# Redesigning a minibinder for Drosophila acylphosphatase

The target is Drosophila acylphosphatase: MASVFACEFEVFGKVQGVYFRRHAEIKAKTLGLRGWCMNTASGTVRGYIEGPRVEVNLMKEWLKTTGSPSSNVQKAVFSTDHEKRDYAFKNFQILPDMHKDSHHQHHHRNQHHHQQTSHREKTKRH

The starting minibinder, our first baseline, is: SLEESFLKMARVLLALQDRYKKITGGDLEKMIKLSKRKLKIEEKYYPYMQKLDEEELKKRIKEAKSEEDVEDFLDDLEEELKSA

All structures and binding outcomes here are computed predictions, not measurements.

1. The candidate with L14V and E43A is predicted to engage the target far more strongly than the baseline. In the binder's first helix, the smaller V14 stays against target T40 but leaves target M38 and M98. In the second helix, A43 gives up hydrogen bonds to target S79 and H82. Removing a negative charge near target E8 may outweigh that loss, though neither swap is tested alone. Binder F6, A10 and L39 also gain packing, and both swaps carry forward.

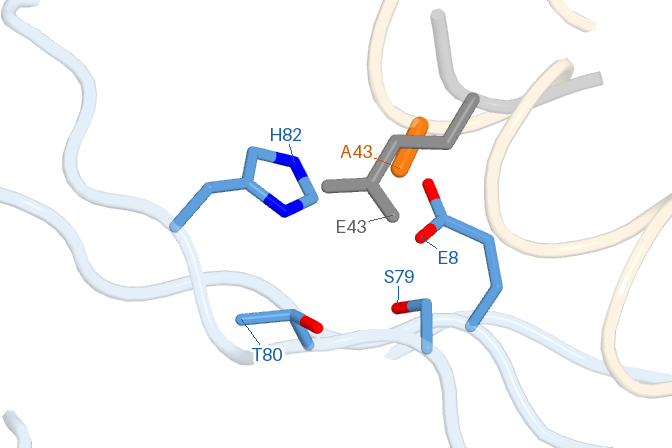
E43A is shown near target E8, S79 and H82, with the old side chain gray, the new one orange and target residues blue. Only one of the repeated predictions is pictured each time, with dashes for its possible hydrogen bonds; the text counts only contacts that most of the models share.

2. With L2V and E3W, the prediction against the baseline is worse. Binder position 2, at the start of the first helix, only grazes target A88 either way. The large W3 keeps the contact with target F89 and reaches target L95, but binder A10, L39 and Y46 lose contacts with target W36, R46 and K84, respectively. The added bulk may shift the binder's seating. The baseline stands.

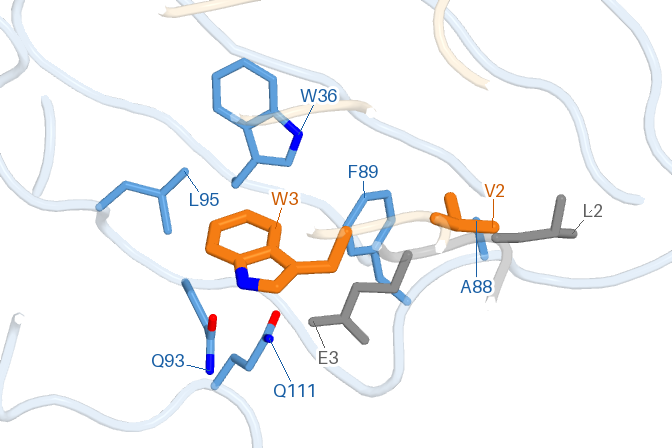
E3W and L2V are shown with target A88, F89 and L95.

3. As a variant of the baseline, E3G with L7F is modelled as an about equally effective binder. Glycine gives up the first helix's contact from position 3 to target F89, while F7 settles against target W36, F89, L95 and M98, a hydrophobic patch that leucine hardly reaches. The loss and the gain may cancel, and neither swap is kept.

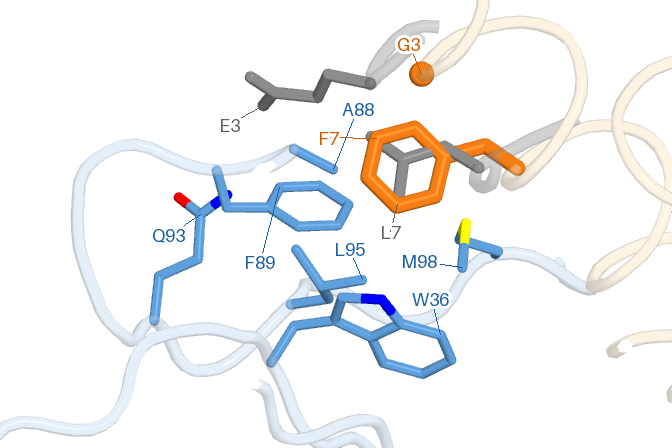
L7F and E3G are shown with target W36, F89, L95 and M98.

4. For F6R, K21V and S35A, predicted binding is far lower. Binder F6 lies against target E8, W36, Y48 and F89. Arginine forms a salt bridge to target E8 and a hydrogen bond to target H82, but leaves target W36 and brings positive charge near target K84. This largely aromatic site plausibly suits a ring better. Binder V21 still touches target S42, and A35 loses serine's hydrogen bond to target E10. Any of the three may contribute, and all are dropped.

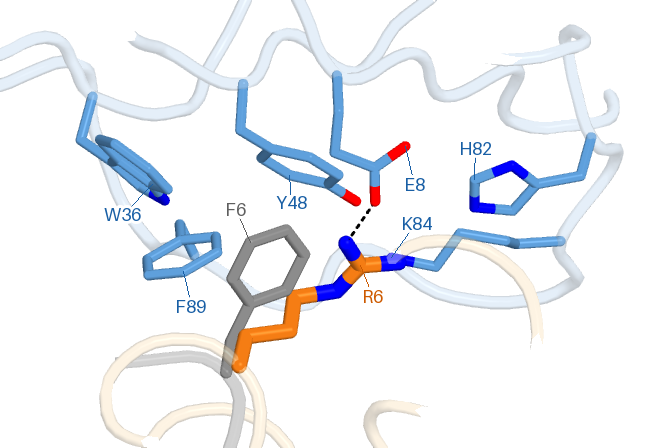
F6R is shown among target E8, W36, Y48, H82, K84 and F89.

5. The A10M, E42M and A43K candidate is expected to engage the target far less strongly than the baseline. It has no reliable placement, so only the old contacts offer clues. Binder A10 fits against target W36, where methionine may be too large, and binder E42 forms a salt bridge with target R46 that methionine cannot make. The baseline is unchanged.

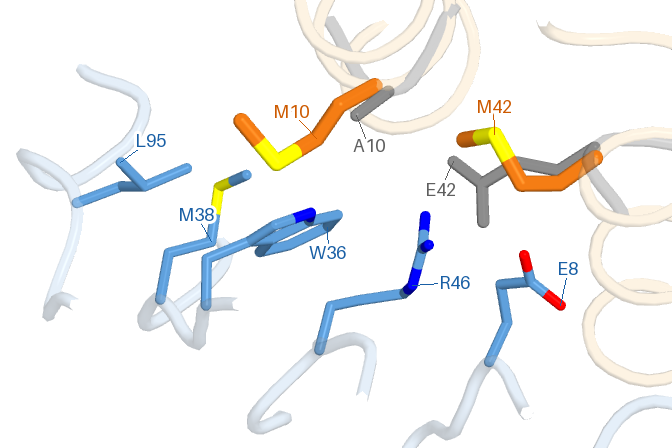
E42M and A10M are laid onto the baseline's pose near target E8, W36 and R46.

6. Set against the baseline, S35A with A43D is computed to be far worse. Binder A35 loses the hydrogen bond to target E10 and the packing against target V77. Binder D43 gains a hydrogen bond to target H82 but returns an acid to the neighborhood of target E8. Repulsion there would fit the first candidate too, suggesting that a hydrogen bond may not repay a poorly placed charge. Neither swap is kept.

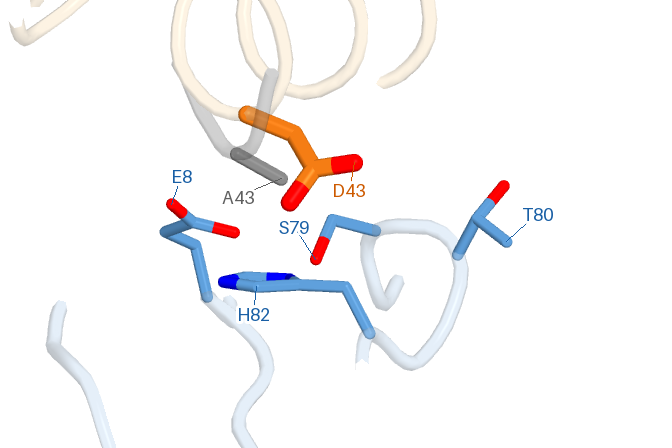
A43D is shown with target E8, S79 and H82.

7. Q17T with L39F makes a weaker predicted binder than the baseline. From the first helix, Q17 hydrogen-bonds to target E10, T40, S42 and T44, a network the shorter threonine fails to keep. In the second helix, F39 covers much the same strand surface as leucine, trading target F78 for target E10. The lost polar reach is a plausible cause, though it is not isolated. Both swaps are dropped.

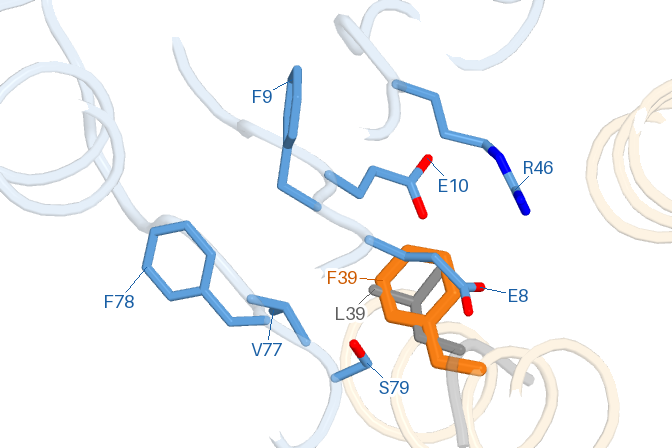
L39F is shown against target E8, F9, E10, R46, V77, F78 and S79.

8. For L28R and S35L, modelled binding is far lower, and the complex is too uncertain to read. In the baseline, both second-helix residues rest on target F12, and S35 also hydrogen-bonds to target E10. Arginine would put charge at a hydrophobic contact, while leucine may crowd a space that accommodates serine or alanine. The baseline stays.

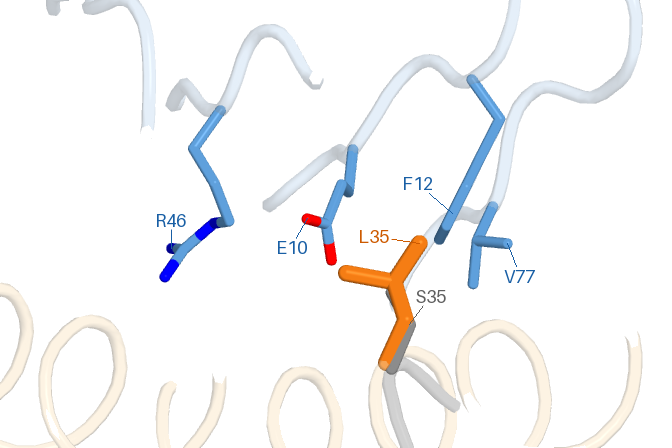
S35L is laid onto the baseline's pose beside target E10, F12 and V77.

9. The L7I and S35A candidate is predicted to engage the target more strongly than the baseline. Where binder L7 only brushes the surface, I7 packs against target F89 and L95, so its different branching may fit this hydrophobic patch better. Binder A35 loses the hydrogen bond to target E10 but stays against target F12 and V77. That bond is evidently dispensable here, which suggests the companion swaps matter more in candidates 4 and 6. Both swaps join the baseline.

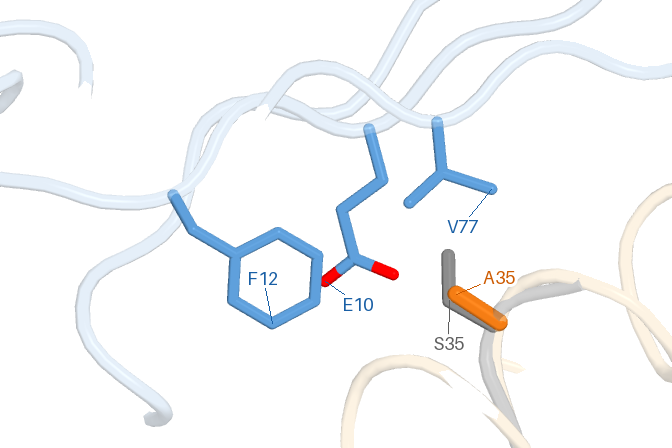
S35A is shown with target E10, F12 and V77.

10. With E3R and A64I, the prediction against the new baseline is far worse. Binder R3 keeps glutamate's packing against target F89 and its hydrogen bond to target Q93, and binder loop position 64 has no lasting target contact either way. Binder Q17 loses its hold on target T40, but the contacts do not readily explain so large a drop. Neither swap is kept.

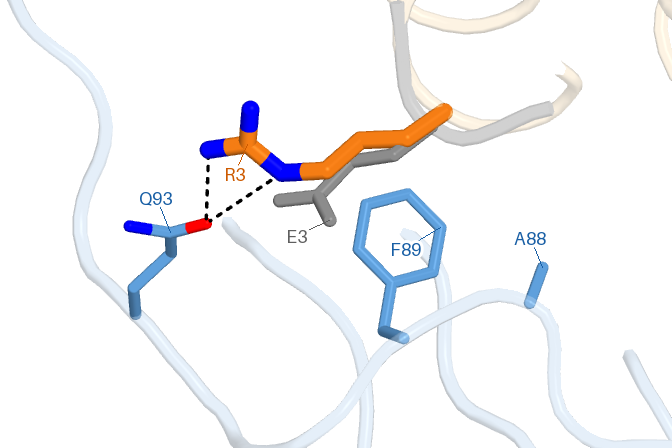
E3R is shown with target A88, F89 and Q93.

11. As a variant of the baseline, E3W with K21T is a far weaker predicted binder. At one end of the first helix, W3 stays on target F89 but loses the hydrogen bond to target Q93. At the other, T21 still touches target S42. Binder Q17 also loses packing against target T40, and binder K36 comes near the like charge of target K75. These small costs may add up, and both swaps are discarded.

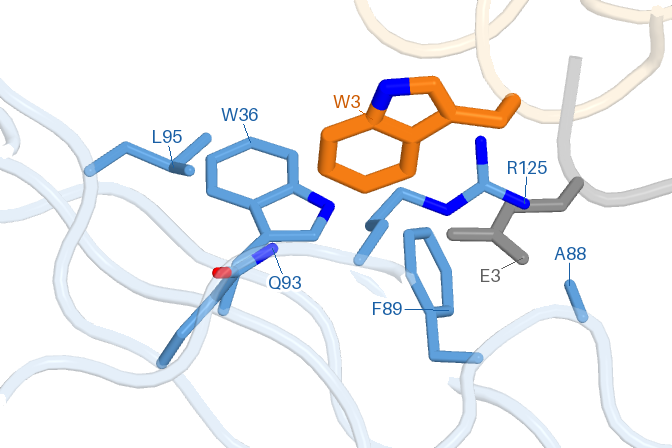
E3W is shown with target F89, Q93 and L95.

12. For D18Y, E29K and A35S, predicted binding is higher. In the first helix, Y18 keeps the packing against target A41 but loses aspartate's hydrogen bond to target S42. Binder K21 now bonds to the backbone of that serine, while binder Q17 loses its bonds to target T40 and S42. In the second helix, S35 regains its bond to target E10, and position 29 still makes no steady contact. With mixed gains and losses, no single swap earns the credit. All three carry forward.

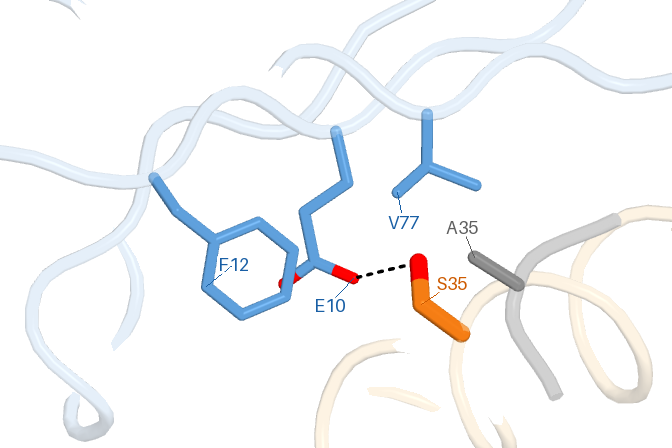
A35S is shown with target E10, F12 and V77.

13. The Y18D and K65R candidate is computed to engage the target far less strongly than the baseline. Binder D18 regains hydrogen bonding to target S42, and binder Q17 bonds to target T40, S42 and T44. Binder loop position 65 makes no steady contact before or after. These contacts leave the decline unexplained. One possibility is that aspartate pays more than tyrosine to shed water beside target A41, though K65R may also contribute. The baseline holds.

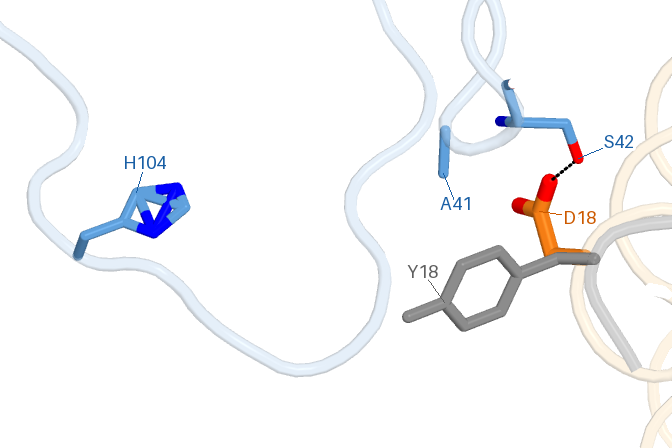
Y18D is shown beside target A41 and S42.

14. Compared with the baseline, E42R with Y46M is predicted to be far worse, with no dependable bound arrangement. Binder E42 sits near target E8 and forms a salt bridge with target R46. Arginine could suit the former but would repel the latter. In the binder's adjoining loop, methionine lacks the hydroxyl of Y46, which hydrogen-bonds to target K84. Two polar anchors are probably lost together, and both swaps are dropped.

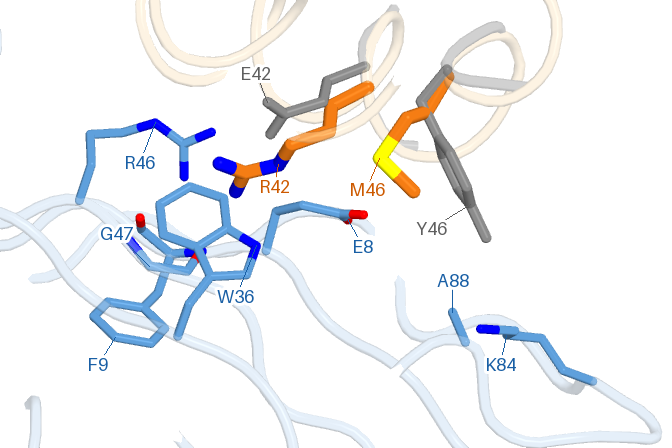
E42R and Y46M are laid onto the baseline's pose near target E8, R46 and K84.

15. M31D, I32K and Y46L make a far weaker modelled binder than the baseline, one that cannot be placed with confidence. Binder M31 and I32 normally cover target F12, and I32 also touches target K75. Charged replacements would be poor partners for the aromatic ring, and K32 could repel the target lysine. Leucine at binder position 46 also offers no side-chain hydrogen bond to target K84. None is kept.

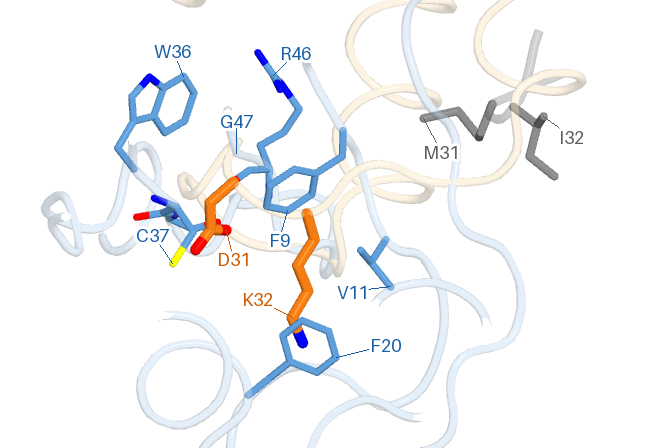
I32K and M31D are laid onto the baseline's pose, with target F9, V11, W36 and R46 among the residues drawn.

16. For K21S and K65F, expected binding is far lower, and no trustworthy complex emerges. Binder K21 lies against target S42 and bonds to its backbone, which serine may be too short to reach. Binder K65 has no steady target contact, so any effect of phenylalanine there may be indirect. The baseline is retained.

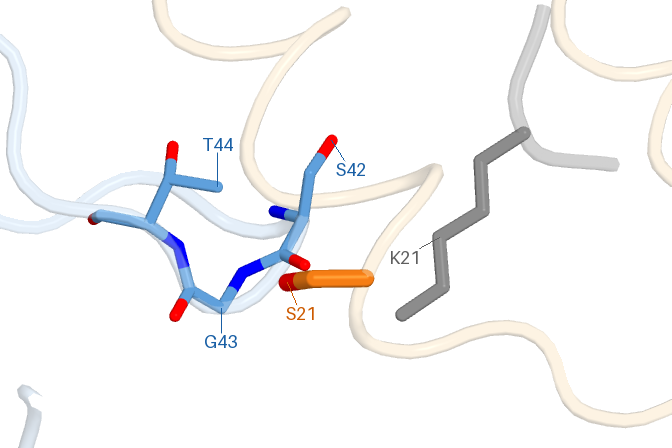
K21S is laid onto the baseline's pose near target S42, G43 and T44.

The best design is candidate 12, which is predicted to bind far better than the start and has a confidently modelled interface. It carries L7I, L14V, D18Y, E29K and E43A, with serine restored at position 35.

Its sequence is: SLEESFIKMARVLVALQYRYKKITGGDLKKMIKLSKRKLKIEAKYYPYMQKLDEEELKKRIKEAKSEEDVEDFLDDLEEELKSA

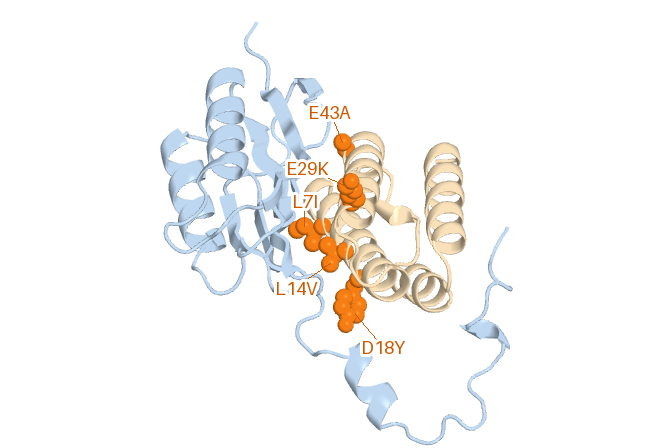
The final complex shows the target in pale blue and the binder in pale orange, with side chains that differ from the start as orange spheres.

The predictions favor two helices that cover the target's exposed aromatic residues. On the first helix, that means aromatic F6 and small A10 against target W36, with F6 also meeting target Y48 and F89, and hydrophobic I7 against target L95. Farther along, compact V14 and aromatic Y18 meet target T40 and A41. On the second helix, nonpolar L28, M31 and I32 surround target F12, L39 lies across the strands, and position 35 stays small, as serine or alanine.

The favored polar side chains have enough reach and the matching chemistry: binder Q17 and K38 for target E10, binder K21 for target S42, acidic binder E42 for target R46, and binder Y46 for target K84. The predictions argue against an acid at binder position 43 near target E8, charges at the aromatic patches, bulk at positions 3, 10 and 35, and shorter residues at 17 and 21. Because every candidate combines swaps, each of these preferences remains an inference.